# Side-chain replacements in a helical minibinder against a response regulatory domain

The surface covered by the binder was mostly one face of a helix, with small polar side chains beside a hydrophobic patch and charged residues toward either end, together with a nearby loop and the start of another helix. It belonged to a response regulatory domain-containing protein from the candidate phyla of bacteria. The binder was a three-helix protein of 64 residues. All structures and binding effects here were computed, so experiments might show something different.

Target sequence: MSKKVLIIDDDIDFLTAYGTLFRSKGCQVHTAINTTEGRSEIDSFAPDLIVLDVMMERADEGFEFAQQLLDEKIRIPVIITSSIARAGQELFDLDIPNVRAVMQKPVDFAELINMAEKIFAGQKS

Starting binder sequence: SNENIERLAGLSLAIQQQLLSVLRDILEERKAELEDHEDDEDVETIAEIEEVIRFLEEQIAAMQ

Structure prediction before any mutation:
């Protein structure tokens, strides 16, 4: 069974690059340009992994979204991507268990895939 | 899709180069996977691997 990846980022270039990368590994990929679309995709697509950009329209939108998912008891693993290293450090300080990694853009694609595969291996279908 | 291929060509050179390098490695992995399972794999699984290979070749070609 292929894994499902939801990518949430307001930058279409990163949606394209990440989408191509995960599709090349045999994943199903859905994309969202903001957290409103992302929240709807979580319900309809039921992803196994979320790649979430923290610095979309508001600096704190991605962090708020990750916390919202935890409050709703949605345990889907999240990899945070950020254009700002400080934003990633603030997320670690909040100790949000669903967040499995924080990576600074531009993301090392090999590292991203390795991290995703480690997460998928932990999910045993 | 043609839209995804066009957008790949419009990515910054640094992003394209890193993505291209990783996609080439994945392509080789998928080709090896296909060879290892060709005789004992069901038709649906083989078709899925072949479709991913075609996808990879198209994306790589779009960035070269």
């Amino acid at each position: 069974m292929s894994k499902k990846v939801l990518i949430i980022d307001d930058d279409i270039d990163f949606l394209t690059a990440y989408g191509t990368l995960f599709r090349s590994k045999g994943c199903q990929v859905h994309t969202a340009i903001n957290t409103t679309e992302g929240r709807s995709e979580i319900d309809s697509f039921a992803p196994d992994l979320i790649v979430l950009d923290v610095m979309m329209e508001r600096a704190d939108e991605g962090f708020e979204f990750a916390q919202q998912l935890l409050d709703e008891k949605i345990r889907i693993p999240v990899i945070i991507t950020s254009s700002i290293a400080r934003a990633g450090q603030e997320l670690f300080d909040l100790d949000i268990p669903n967040v499995r990694a924080v990576m600074q853009k531009p993301v090392d694609f090999a590292e991203l895939i390795n991290m995703a595969e480690k997460i998928f291996a932990g999910q045993k279908s | 899709s043609n839209e995804n291929i066009e957008r790949l060509a419009g990515l910054s050179l640094a992003i394209q180069q890193q993505l291209l390098s990783v996609l080439r490695d994945i392509l080789e992995e998928r080709k090896a996977e296909l060879e290892d399972h060709e005789d004992d794999e069901d038709v649906e699984t083989i078709a899925e691997i072949e479709e991913v290979i075609r996808f990879l070749e198209e994306q790589i070609a779009a960035m070269q």

At the start, the binder's first helix lay against target I12, T16 and T20. Its second ran from target F14 and F109 across to K25, and its third covered target T20, R23 and S24. Each design was made from the running best and compared with it.

## N4F+R7E+E29K

In this binder, N4F+R7E+E29K left predicted binding about the same, and the starting design remained the running best. Binder N4 had hydrogen-bonded to target T20, and phenylalanine rested against that threonine instead. Binder R7 had lain across target I12 and T16, whereas glutamate only grazed T16. Reversing the charge at position 29 removed the salt bridge to target K25.

Elsewhere, binder R30 and I49 gained contacts with target S24, while binder R30, V52 and F55 each lost some packing. Either the lost interactions were worth little or the new ones offset them.

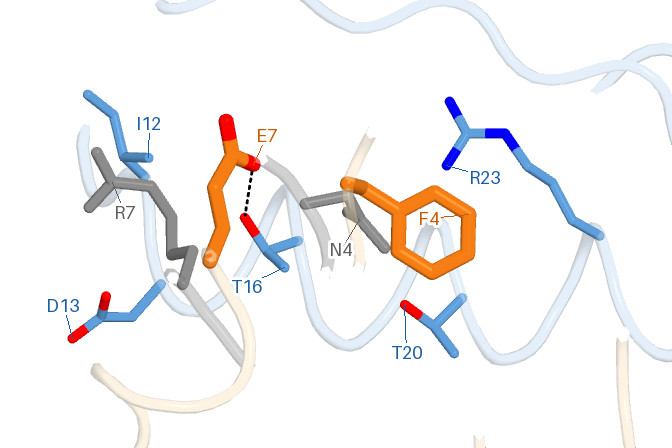
N4F and R7E near target I12, T16 and T20, with old side chains gray, new ones orange and target residues blue. Here and below, any dashes link polar atoms that lie close in one sampled model; the text follows the consensus of the predictions, so the two can differ.

## R7P+L11R

Binding was evaluated for R7P+L11R, which hurt it badly in the prediction. Binder R7 had touched target I12 and T16, and L11, in the following loop, had leaned on target D13. The variant could not be placed reliably, so its contacts were unknown. Proline may have disrupted the first helix, and any attraction between the new arginine and target D13 evidently did not rescue the pair.

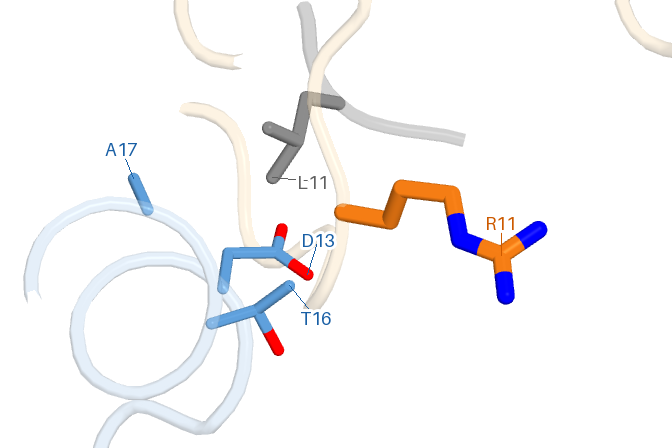
L11R near target D13, T16 and A17, overlaid on the earlier design's pose.

## R7W+L8Q+L19M

With R7W+L8Q+L19M, binding was expected to be poorer. Next to binder R7, L8 had covered target T16 and T20, while L19 on the second helix had met target A17 and F109. No dependable arrangement emerged afterward. Threonine offers a methyl group for leucine to pack against, so a polar glutamine at position 8 plausibly fitted less well, although the three replacements could not be separated.

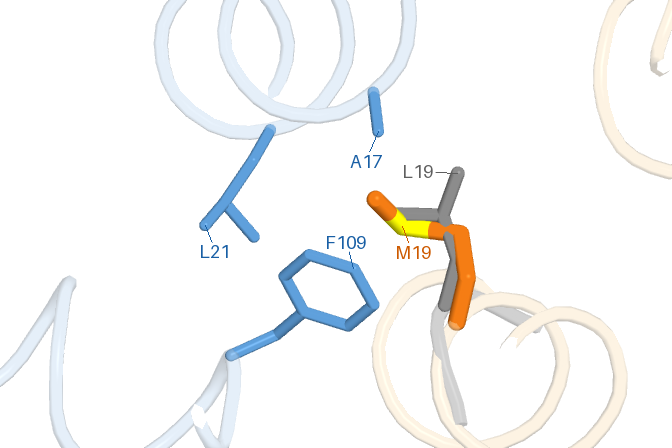
L19M with target A17, L21 and F109.

## R7V+F55L

In this binder, R7V+F55L reduced predicted binding and left the docking uncertain. The ring of binder F55, on the third helix, had spanned target T20, R23 and S24. Leucine offers less flat surface, and valine at position 7 has less reach toward target I12 and T16 and favors helices less than arginine does. Either could have contributed.

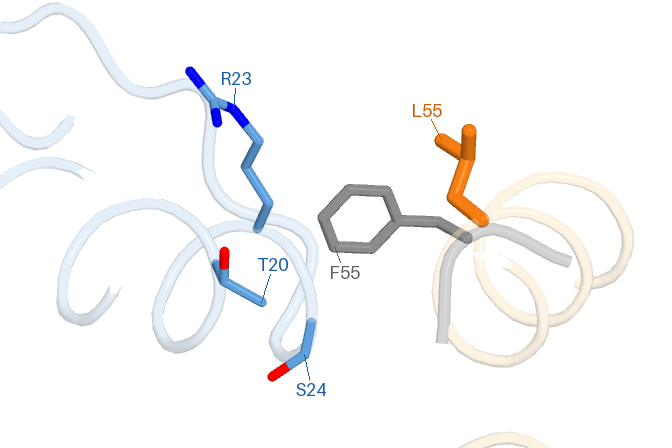
F55L beside target T20, R23 and S24, superimposed on the earlier pose.

## Q18L+E29Q

Binding was modelled for Q18L+E29Q, which weakened it. Both replacements lay on the second helix, where Q18 had hydrogen-bonded to the backbone of target V107 and F109, and E29 had paired with target K25. The new contacts could not be established, but leucine's side chain cannot make hydrogen bonds and glutamine carries no charge. Since an earlier design had tolerated losing the salt bridge, Q18L was the likelier cause.

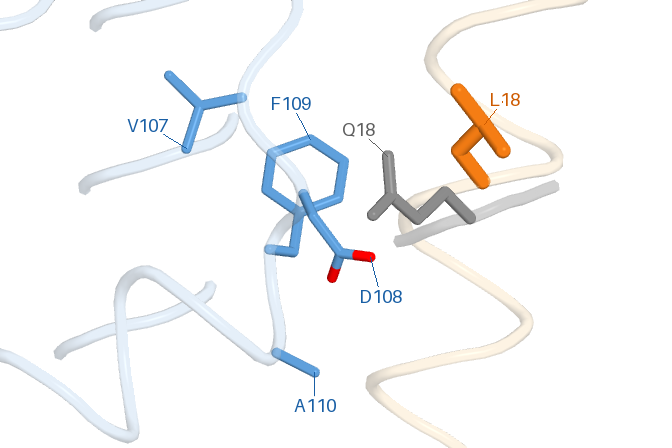
Q18L beside target V107, D108, F109 and A110.

## N4L+L19W+V52T

If N4L+L19W+V52T was made, binding was predicted to be far poorer, with no well-defined complex. Binder N4 had bonded to target T20, V52 had touched target S24, and L19 had sat against target A17 and F109. Tryptophan may have been too bulky for that central position, though the other replacements could have shared the blame.

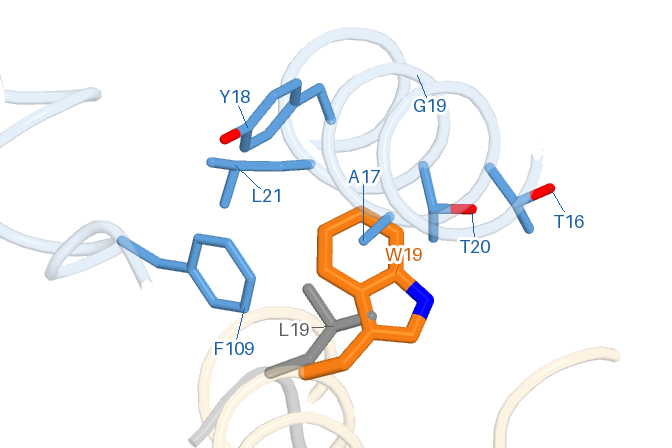
L19W among target A17, T20, L21 and F109, overlaid on the earlier pose.

## R7N+Q18R

In this binder, R7N+Q18R lowered computed binding, and the model gave no trustworthy placement. Asparagine lacks the long side chain that binder R7 had laid over target I12 and T16. Arginine at position 18 might have seemed a good partner for target D108, but it is longer than glutamine and its side chain cannot accept a hydrogen bond, so it may have matched the target backbone poorly.

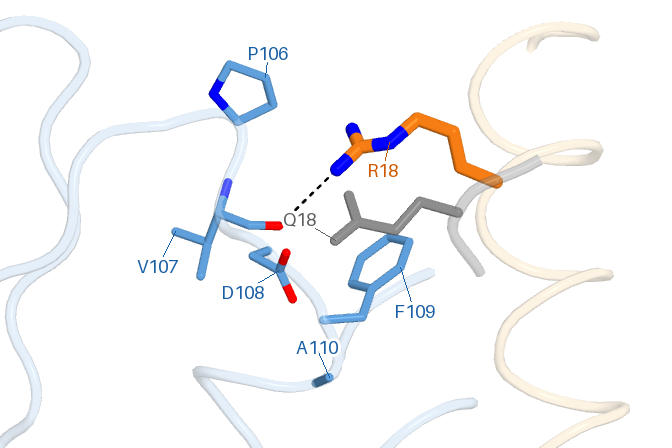
Q18R near target V107, D108 and F109.

## N4Y+R7I+I26Q

Binding was evaluated for N4Y+R7I+I26Q, which was predicted to hurt it. Besides altering the first helix where it met target I12, T16 and T20, this design replaced binder I26, which had nestled against target S24 and K25. Lysine's hydrocarbon stem makes a reasonable partner for isoleucine, and glutamine may have served it less well. Without a reliable structure, that remained a guess.

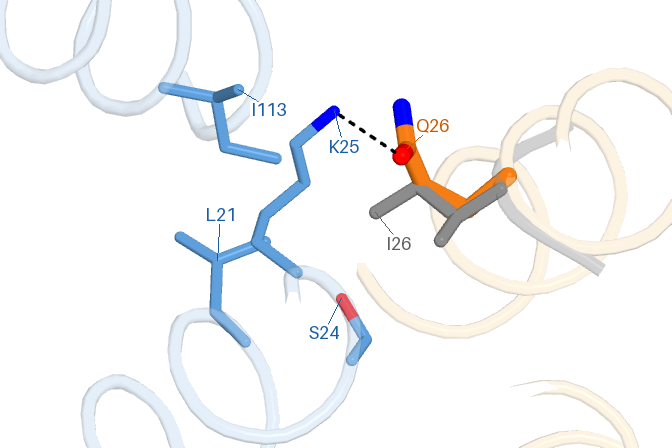
I26Q with target L21, S24, K25 and I113.

## L11A+I26V

With L11A+I26V, binding was expected to be much poorer, and the binder's position was unresolved. Both replacements trimmed hydrophobic side chains, one facing target D13 and the other target S24 and K25. These were modest chemical changes, but they may have loosened both ends of the interface at once.

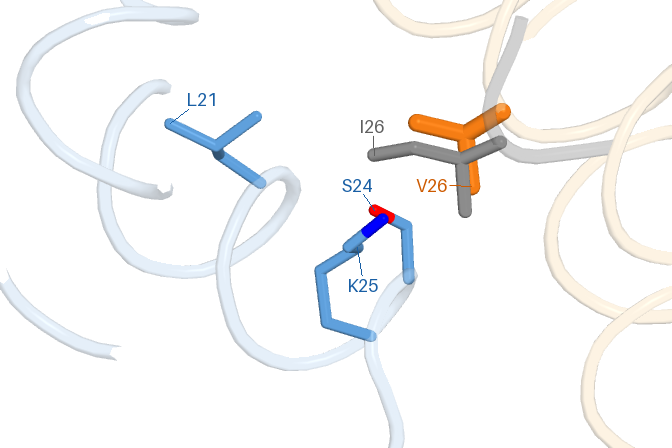
I26V facing target L21, S24 and K25.

## I26Y+F55W

In this binder, I26Y+F55W sharply reduced predicted binding. Binder I26 and F55 had approached target S24 from different helices, and both now became larger. No credible complex was available to inspect, but crowding around that small serine could have held the helices away from the target.

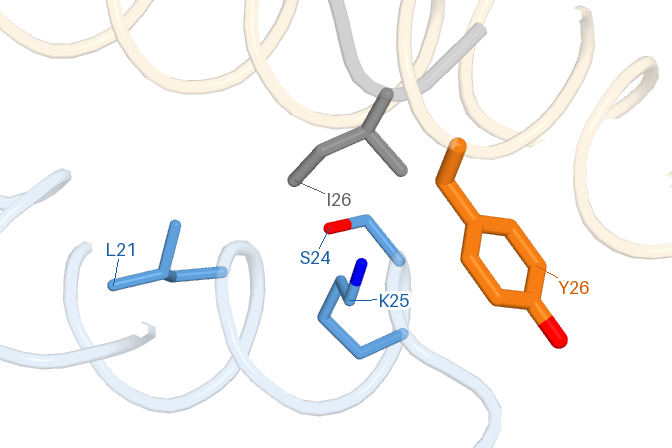
I26Y near target L21, S24 and K25, superimposed on the earlier pose.

## I15M+R30N+I49T

Binding was modelled for I15M+R30N+I49T, which helped it, and this design became the running best. Binder I15, on the second helix, had touched target F14 and F109. Methionine kept both contacts and also reached target D13 and A17. Binder R30 had packed against target K25 and bonded to its backbone, whereas N30 made no lasting contact. Position 49 had no steady partner on the target before or after.

The simplest reading was that flexible, unbranched methionine spread over the aromatic patch better than isoleucine, but no design tested it alone. All three replacements were carried forward.

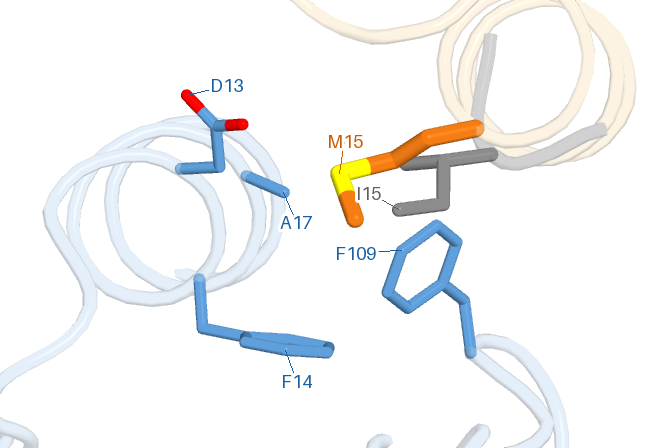
I15M with target D13, F14, A17 and F109.

## Q18R+L19F+L56G

If Q18R+L19F+L56G was added, binding was predicted to be far poorer. In the running best, Q18 had bonded to the backbone of target F109, L19 had contacted target A17, T20 and F109, and L56 had touched target S24. The variant had no convincing placement. Two larger side chains may have crowded target F109, while glycine removed packing and probably destabilized the third helix.

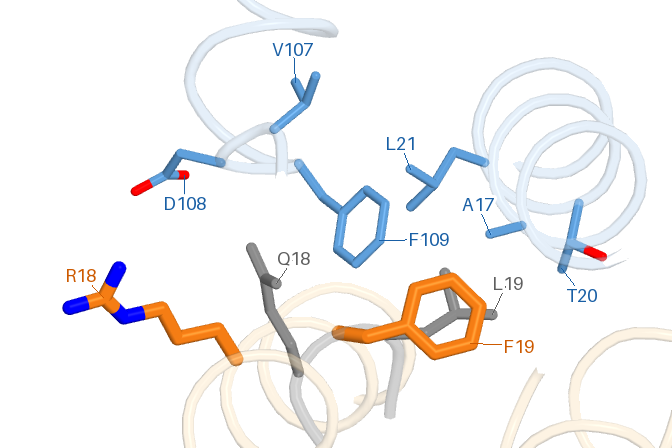
L19F and Q18R near target A17, T20, D108 and F109.

## L19V+A62R

In this binder, L19V+A62R greatly reduced computed binding and left the new contacts undetermined. Binder A62 had made no persistent contact with the target, so suspicion fell on position 19, where a shorter, beta-branched valine might have failed to reach target A17, T20 and F109. An indirect effect of the arginine could not be excluded.

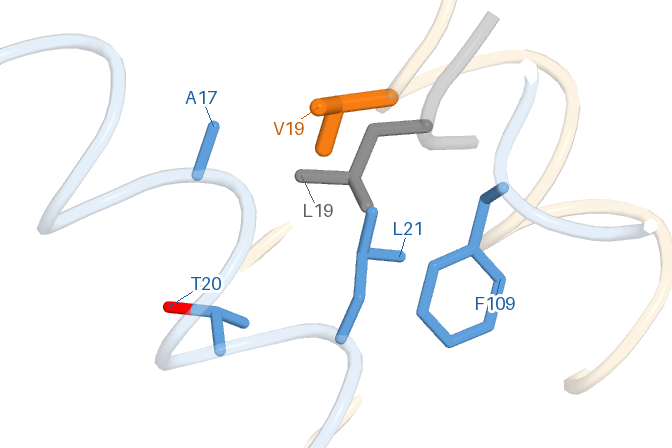
L19V with target A17, T20, L21 and F109.

## L11A+L23E+E29A

Binding was evaluated for L11A+L23E+E29A, which hurt it severely in the model and gave no reliable docking. The alanines shortened the side chain facing target D13 and removed the partner of target K25. Binder L23 had rested on target T20 near the middle of the interface, where burying a charged glutamate would probably have been costly.

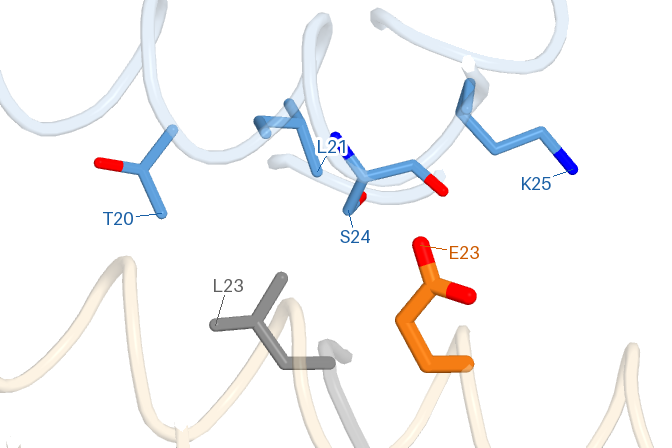
L23E near target T20, L21, S24 and K25, overlaid on the earlier pose.

## N4M+E38P

With N4M+E38P, binding was expected to be far better, and both replacements passed into the running best. Binder N4 had hydrogen-bonded to target T20. Methionine lay against target R23 instead, whose aliphatic stem can accommodate a nonpolar neighbor. Position 38, in the loop between the second and third helices, had no stable target contact as either residue.

Contacts shifted elsewhere too. Binder N30 gained a hydrogen bond to the backbone of target S24, binder T45 met that same serine, and binder V52 reached target T20. Meanwhile binder L19 left target A17, and binder F55 left target T20 and R23. Proline may have stiffened the loop and helped reseat the helices, but its contribution could not be distinguished from methionine's.

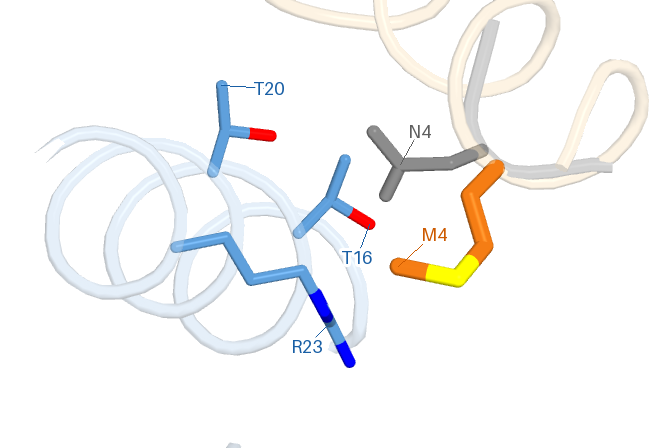
N4M near target T16, T20 and R23.

## D25E+E28A

In this binder, D25E+E28A did not appreciably alter predicted binding, and it was not carried forward. Neither of these second-helix positions engaged the target steadily before or after, which probably explained the indifference.

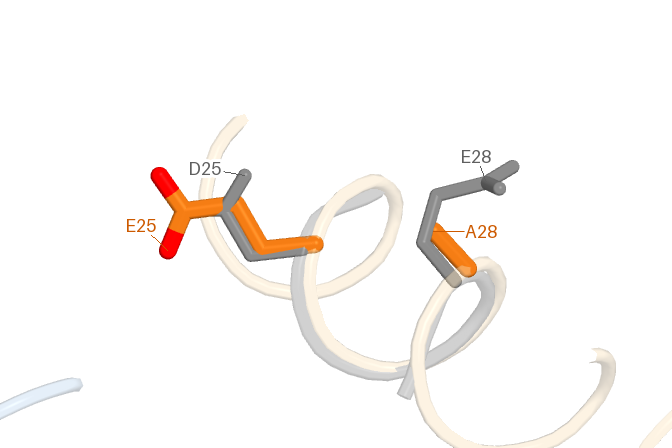
D25E and E28A on the binder, with no target residue close enough to be drawn.

## N4M+I15M+R30N+E38P+I49T and what the target wanted

The best design overall carried N4M+I15M+R30N+E38P+I49T. It was predicted to bind far better than the start, with a confidently modelled interface.

Final binder sequence: SNEMIERLAGLSLAMQQQLLSVLRDILEENKAELEDHPDDEDVETIAETEEVIRFLEEQIAAMQ

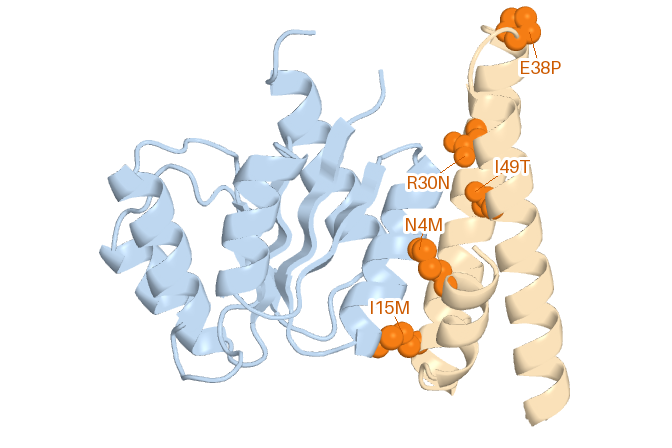
The whole final complex, with the target pale blue, the binder pale orange and side chains that differ from the start as orange spheres.

The predictions favored an aliphatic cluster around target F109, formed by binder M15, L19 and V22, with binder Q18 hydrogen-bonding to that residue's backbone. Along the target helix, they favored side chains with enough hydrocarbon to pack against polar neighbors: binder M4 on target R23, L8 on target T16 and T20, L11 on target D13, I26 on target S24 and K25, and V52 on target T20. Small polar N30 and T45 of the binder met target S24, in a design with proline at loop position 38. Binder R7 and E29 kept their contacts, although one combination had replaced both without a net cost.

The changes to avoid were inferred from combined replacements, so none was proven alone. Every design that altered binder L11, Q18, L19, I26 or F55 had poorer predicted binding, even though F55 no longer touched the target in the end. At positions 19 and 26, both larger and smaller side chains fared badly, suggesting a need for a close fit. The predictions also went against designs with polar or charged residues at positions 8 and 23, or with proline or glycine introduced into a helix. They favored preserving the central packing and placing flexible, nonpolar methionines at positions 4 and 15.